Student: The target is retinoic acid receptor responder protein 2 from Elopomorpha, possibly just one domain of it. Its site combines strands, helices and loops, and the binder is a nanobody.

Target sequence: MSCQLLFLLLTVGACVSSTEGRRSYDQLPDRYKKGVDLAREHLLLYGSFPYHLLFVKSLNASAVETGFGGKYIYHNFDLKATTCSNDTVDPDPKRCPFRDDRTLINCAVCYKIFSGKVQKVPMPYVTCAHKPFVTQEQADKRFAQCTKMFERASAYIRTLLQQLFGANSTLAADHAGSQD

Starting nanobody: QVQLQESGGGLVQAGGSLRLSCAASGRSFSDFSYGWFRQAPGKEREFVATIRSGGGRTYYTDSVKGRFTISRDNAKNTVYLQMNSLKPDDTAVYYCAADNWVTTRLFDQDSYDYWGQGTQVTVSS

The two are predicted to dock like this:
Amino acid sequence: MSCQLLFLLLTVGACVSSTEGRRSYDQLPDRYKKGVDLAREHLLLYGSFPYHLLFVKSLNASAVETGFGGKYIYHNFDLKATTCSNDTVDPDPKRCPFRDDRTLINCAVCYKIFSGKVQKVPMPYVTCAHKPFVTQEQADKRFAQCTKMFERASAYIRTLLQQLFGANSTLAADHAGSQD
Amino acid sequence: QVQLQESGGGLVQAGGSLRLSCAASGRSFSDFSYGWFRQAPGKEREFVATIRSGGGRTYYTDSVKGRFTISRDNAKNTVYLQMNSLKPDDTAVYYCAADNWVTTRLFDQDSYDYWGQGTQVTVSS
């Protein structure tokens, strides 16, 4: 499926549905690459996988403005196992062919970016599972956890601005989802 | 897809010990991580312990470290919580939970999609 065949208002993931994971990753906006990198790092440290996992495609992606140049990012994407051992220092997709004998790994991540950097507060939320075990109910719960993080931050900023200026902040709410 | 059944709860004197069991049925036991949560009357459910899939790393809430031990027996598809040096504050309904995720939020009950019915633990003074 090419980017030209899929028309969606909100998601970069539609453009990244290409079957070539390396090319799809390189074409991601930098803010979404950060989420893929976080998930791969977390899987390397805490996963049970003896091989590296590389990006395949995005399924859903969104960004919500927080004001002052910050953004909250949600990114749902697939990773696929490669033939390279996880003790390889610098996995190169051209040197690490995908293997076809493992299920895809689906990841959902959310994090705050400010000035191109992933913020430590709030702590990034990273969650990954074997894709066949991911039900729609589970996916909805993971999205709701990200939404709660965004709502909490929006409410805090709104409250602070009202206390300082007597005005209700709508910055995060104005950029929520497809209702622009 | 996964069913969990707790057992082993009951009444015990302070300072005593109790071992909870959680029998898992359904999909492959070894692919899941398991946790114990507890809920005292009038309180929100809180994290107690988890044992992760793969390498079997374990994590505990601070109030139970050194007293409780979580373990798993893959041959019996069973998760255990050994509770030693019990205190009245440990009185609660204990729930077994399971997830199929590798996650940064191990202590969050919303990270666990499968739950048992709970077993009552009562610690008398």
């Amino acid at each position: 499926m090419s980017c030209q065949l899929l028309f969606l208002l909100l998601t970069v993931g539609a453009c990244v549905s290409s079957t070539e994971g390396r090319r799809s990753y390189d074409q991601l906006p930098d803010r979404y690459k950060k989420g893929v990198d976080l998930a791969r790092e977390h899987l390397l440290l805490y996963g049970s996988f003896p091989y590296h996992l590389l990006f395949v495609k995005s399924l859903n992606a969104s960004a919500v403005e927080t004001g002052f140049g910050g953004k909250y990012i949600y990114h749902n994407f697939d990773l696929k196992a490669t033939t390279c051992s996880n003790d390889t220092v610098d996995p190169d997709p051209k040197r690490c062919p995908f293997r076809d004998d493992r299920t895809l790994i689906n990841c959902a991540v959310c994090y705050k970016i400010f000035s191109g950097k992933v913020q430590k507060v709030p702590m990034p939320y990273v969650t990954c599972a074997h894709k066949p075990f991911v039900t729609q109910e589970q996916a909805d719960k993971r999205f709701a956890q990200c939404t709660k993080m965004f709502e909490r931050a929006s409410a805090y900023i709104r409250t602070l601005l009202q206390q300082l200026f007597g005005a209700n902040s709508t910055l995060a709410a104005d950029h929520a989802g497809s209702q622009d | 897809q996964v069913q969990l059944q707790e057992s082993g709860g009951g009444l015990v004197q302070a300072g005593g010990s109790l071992r909870l069991s959680c029998a898992a049925s359904g999909r492959s036991f070894s692919d899941f991580s398991y946790g114990w949560f507890r809920q005292a009357p009038g309180k929100e459910r809180e994290f107690v312990a988890t044992i992760r899939s793969g390498g079997g790393r374990t994590y505990y809430t601070d109030s139970v470290k050194g007293r409780f031990t979580i373990s798993r027996d893959n041959a019996k598809n069973t998760v255990y919580l050994q509770m030693n040096s019990l205190k009245p504050d440990d009185t609660a309904v204990y729930y077994c939970a399971a997830d199929n995720w590798v996650t940064t939020r191990l202590f969050d009950q919303d990270s666990y999609d499968y739950w048992g019915q709970g077993t009552q633990v009562t610690v008398s003074s």

How should I read the outcomes?

Tutor: Every verdict on binding is a prediction drawn from a modelled interface, so neither structures nor outcomes are measured. Each round mutates the running best, initially the starting nanobody. Numbering is sequential along each chain, with no antibody scheme.

Student: What's the predicted binding outcome of Y112F, in the binder's CDR3 loop?

Tutor: A large reduction. Y112 only grazes target K141, yet without its hydroxyl the nanobody has no reliable modelled placement. That faint contact doesn't explain the loss.

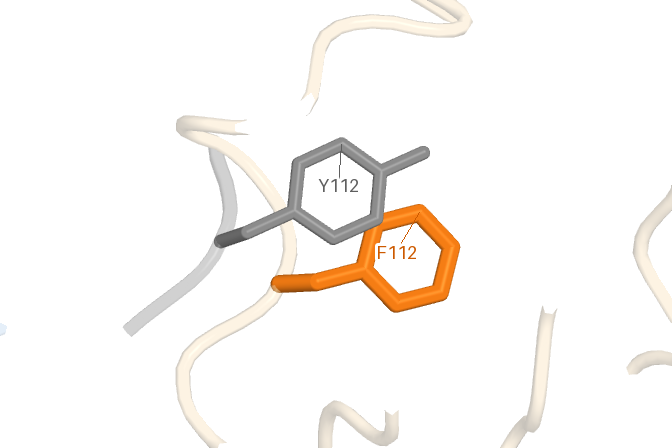
Y112F is shown with the old side chain gray and the new one orange; target residues, blue in close-ups, are too distant to appear here. The close-ups each come from a single predicted structure, whose polar contacts are dashed; the discussion ignores those that don't recur across predictions.

Student: Does the D99F variant, also in CDR3, enhance binding?

Tutor: No, it is predicted to reduce binding. Neither the aspartate nor the bulkier phenylalanine touches the target steadily, but the binder shifts. Its R52 and V102 gain packing against target Y46 and H42, respectively. Meanwhile, binder R27 leaves target F133, W101 leaves target T127, and R57 loses its hydrogen bond to the target's L45 backbone.

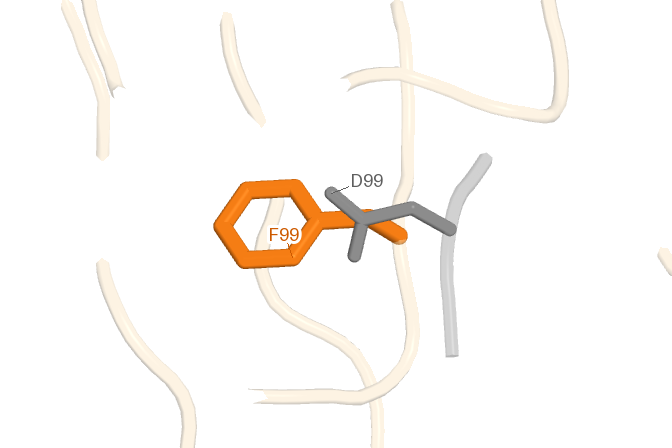
D99F is shown, with no target residue near enough to draw.

Student: Does the variant combining N100D and Y112F lose affinity?

Tutor: Yes, much of the predicted affinity is lost. N100 in CDR3 lightly brushes target C128, A129, F133 and Q138, while the variant cannot be placed with confidence. Y112F alone already fares badly, so the effect of the added charge is unclear.

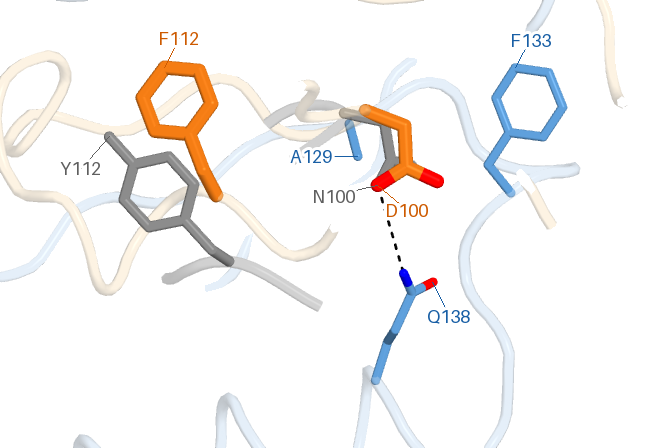
N100D and Y112F are shown with target A129, F133 and Q138.

Student: Is the interaction likely to be reinforced by W101P?

Tutor: No, likely severely undermined. This CDR3 tryptophan rests against target T127, C128, A129, V134, Q138 and R142. With proline, no convincing arrangement emerges, plausibly because it removes the broad ring and constrains the backbone.

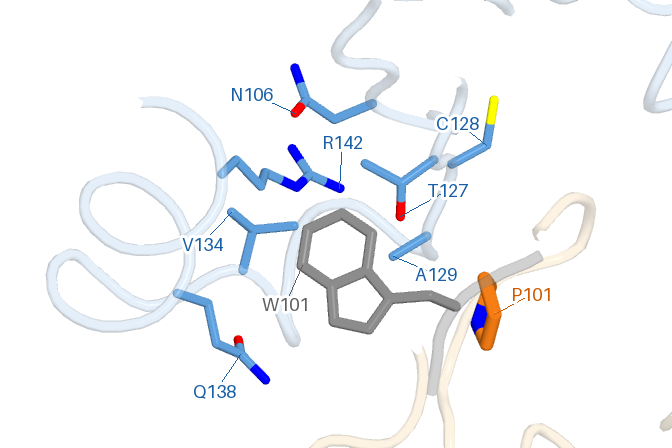
W101P is shown with target residues including T127, C128, V134 and R142.

Student: Does the D108N variant hold on more tightly?

Tutor: Seemingly not; its predicted grip loosens. D108 in CDR3 has no stable target partner, yet the neutral amide leaves the binding geometry uncertain. The contacts offer no explanation.

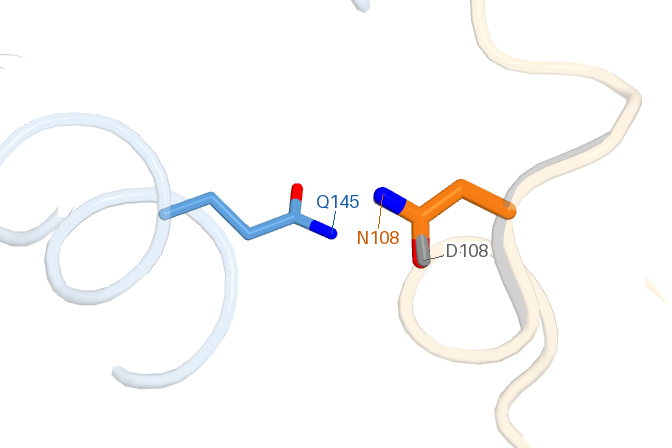
D108N is shown near target Q145, with the variant laid onto the earlier design's pose.

Student: Would you estimate that D31K, in CDR1, improves, impairs or maintains binding?

Tutor: It likely impairs binding. D31 makes no lasting contact, and reversing its charge leaves no dependable model of the complex. Lysine may suit these surroundings poorly, though no contact shows why.

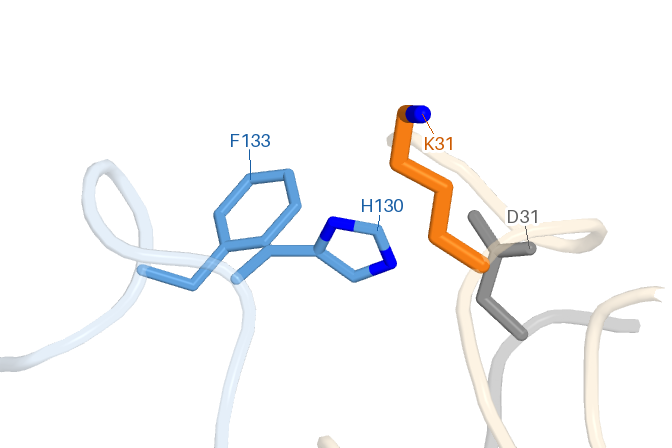
D31K is shown with target H130 and F133.

Student: What's the outcome of V102M with Y114Q, both in CDR3?

Tutor: A large reduction in predicted binding. V102 nestles against target L43, Y46 and G47 and shares a backbone hydrogen bond with target C128, whereas Y114 just skims target Q138. The variant has no trustworthy placement. Methionine may be too long for the valine's niche, but either mutation could be responsible.

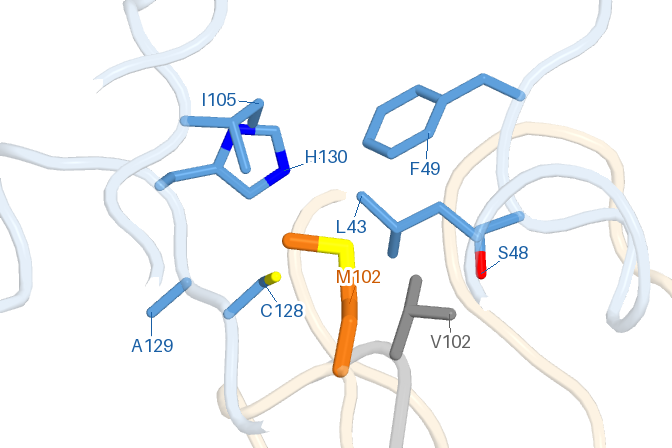
V102M is shown with target residues including L43, F49 and C128.

Student: Does W101D together with D110E enhance binding?

Tutor: No, it sharply reduces predicted binding. Originally, W101 supplies broad packing and D110, also in CDR3, forms a salt bridge with target K148. Afterwards, the model settles on no clear arrangement. Glutamate keeps the charge, so replacing the large ring with a small acid is my main suspect, though this round cannot separate them.

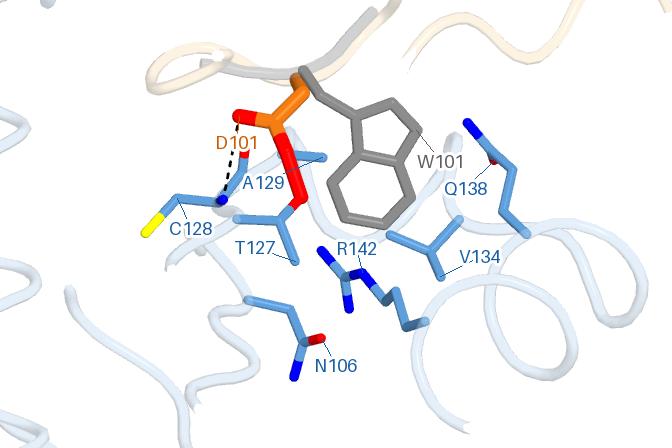
W101D is shown with target residues including T127, A129, V134 and Q138.

Student: Does the D110L variant lose affinity?

Tutor: Yes, predicted affinity drops. Leucine cannot keep the salt bridge to target K148, and the nanobody's position becomes uncertain. That suggests the charge pairing is useful.

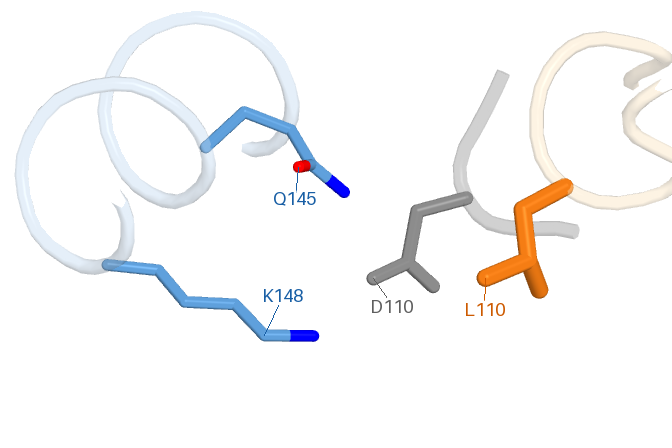
D110L is shown with target Q145 and K148.

Student: Is W101M likely to reinforce the interaction?

Tutor: No, it likely undermines it. The tryptophan's contacts, spanning a target strand and helix, give way to an unresolved interface. Methionine costs less than proline, perhaps because it is a longer, flexible hydrophobe, but it lacks the flat aromatic face. The starting nanobody remains the running best.

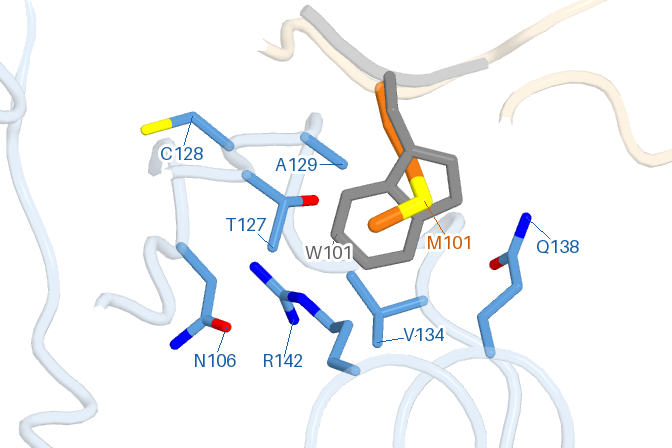
W101M is shown with target residues including C128, V134, Q138 and R142.

Student: Does the variant with D31T and S111E hold on more tightly?

Tutor: Seemingly yes, by a wide predicted margin, and it becomes the running best. In CDR3, S111 hardly reaches target Q145. E111 packs against and hydrogen-bonds to target Y125, and engages target R142 through a salt bridge and a backbone hydrogen bond. T31 merely brushes target F133, where binder S28 takes over packing from R27. Binder T103 loses its hydrogen bond to the target's V126 backbone. Glutamate's reach and charge plausibly drive the gain, but neither mutation is tested alone.

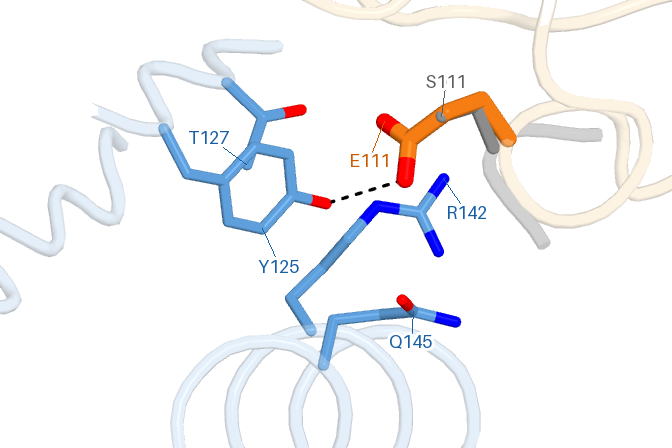
S111E is shown with target Y125, T127, R142 and Q145.

Student: Would you estimate that R57K, in CDR2, improves, impairs or maintains binding?

Tutor: It likely improves binding, and joins the running best. R57 lies against target Y46 and hydrogen-bonds to the target's L45 backbone, while lysine makes no persistent contact. Elsewhere, binder N100 gains a hydrogen bond to target Q138, so the benefit may be indirect.

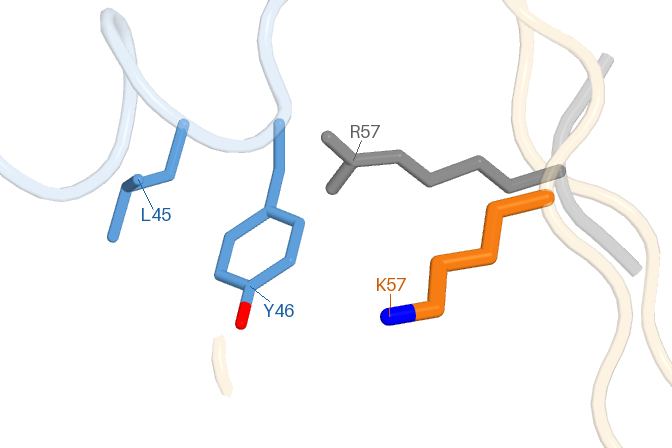
R57K is shown with target L45 and Y46.

Student: What's the outcome of R52Y in CDR2 with Y114I in CDR3?

Tutor: A large reduction in predicted binding, so neither is kept. Y52 packs against target Y46, as R52 does, while I114 loses the faint touch on target Q138. Binder S53, G54 and K57 gain contacts with target Y46. However, CDR3 loses D99's salt bridge to target R142, N100's hydrogen bond to target Q138 and T103's backbone hydrogen bond to target H42. The CDR2 gains apparently cannot compensate.

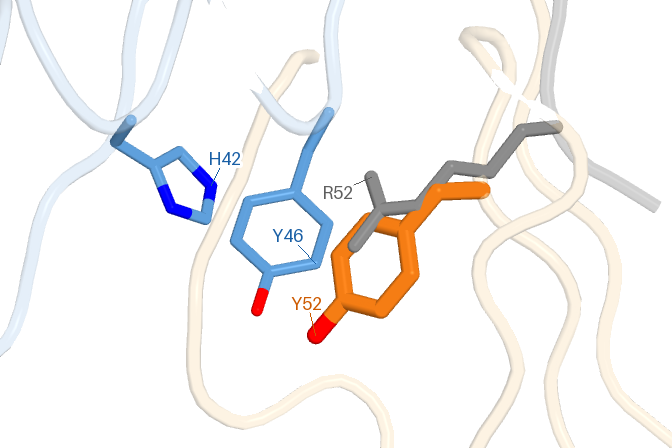
R52Y is shown with target H42 and Y46.

Student: Does the R105G variant enhance binding?

Tutor: No, it greatly reduces predicted binding and is dropped. R105 in CDR3 leans on target Y125, and with glycine no credible placement is found. Glycine removes that side-chain packing and may also make the loop too flexible.

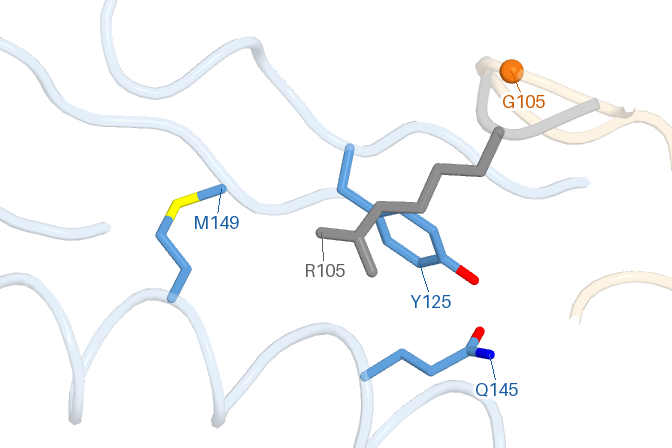
R105G is shown with target Y125, Q145 and M149.

Student: Does the V102I variant lose affinity?

Tutor: No, it gains predicted affinity and becomes the running best. Isoleucine keeps valine's contacts with target L43, Y46, G47 and C128, adding packing against F49 and a backbone hydrogen bond to H42. Binder W101 gains a hydrogen bond to target Q138, while binder T103 and T104 lose theirs to target H42 and P124, respectively. One extra carbon seems to fill the niche better while retaining the branching that methionine lacks.

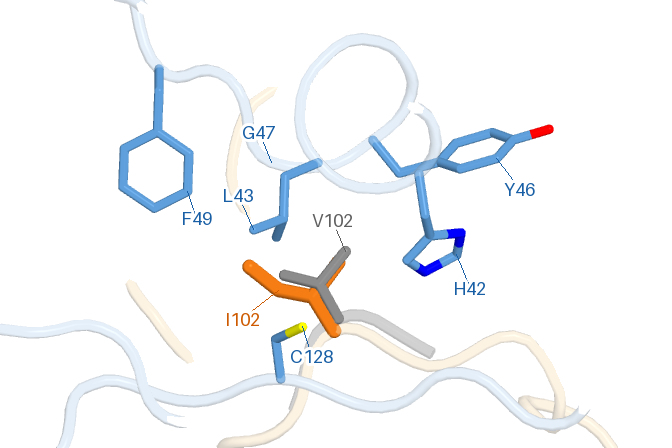
V102I is shown with target H42, L43, Y46, G47, F49 and C128.

Student: Which design is best overall?

Tutor: The one carrying D31T, R57K, V102I and S111E. It is predicted to bind far better than the start, with a confidently modelled interface.

Its sequence: QVQLQESGGGLVQAGGSLRLSCAASGRSFSTFSYGWFRQAPGKEREFVATIRSGGGKTYYTDSVKGRFTISRDNAKNTVYLQMNSLKPDDTAVYYCAADNWITTRLFDQDEYDYWGQGTQVTVSS

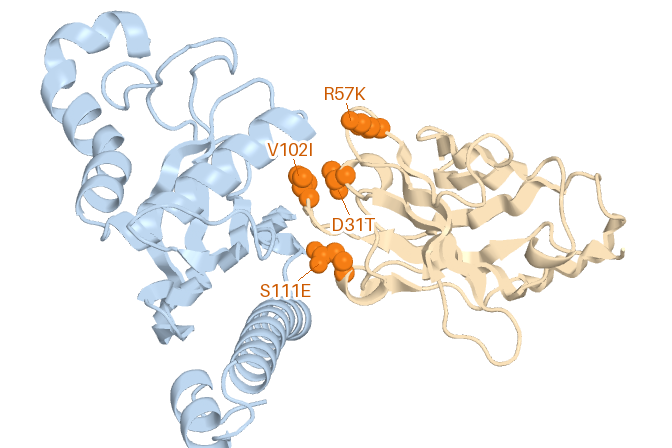
The whole final complex is shown with the target pale blue, the binder pale orange and the side chains that differ from the start as orange spheres.

Student: What does this target want from a binder?

Tutor: The predictions favor an interface carried by CDR3. Its core is a broad aromatic at binder position 101, lying across target T127 to A129 and the neighboring helix, and a branched hydrophobe at 102, beside target L43, Y46 and F49. Backbone hydrogen bonds from I102 and T104 fasten the loop to the target's strand, and R105 lays a long side chain against target Y125.

Around that core, they favor acids facing the target's basic helix: binder D99 and E111 with target R142, D110 with target K148, and D113 with target K141 and R142. They also prefer tyrosine over phenylalanine at binder position 112, and lysine over arginine at 57.

They disfavor shrinking W101 or R105, making D99 or D110 hydrophobic, and gaining CDR2 contacts at CDR3's expense. Even binder positions without a steady contact deserve caution, since D31K and D108N both weaken predicted binding.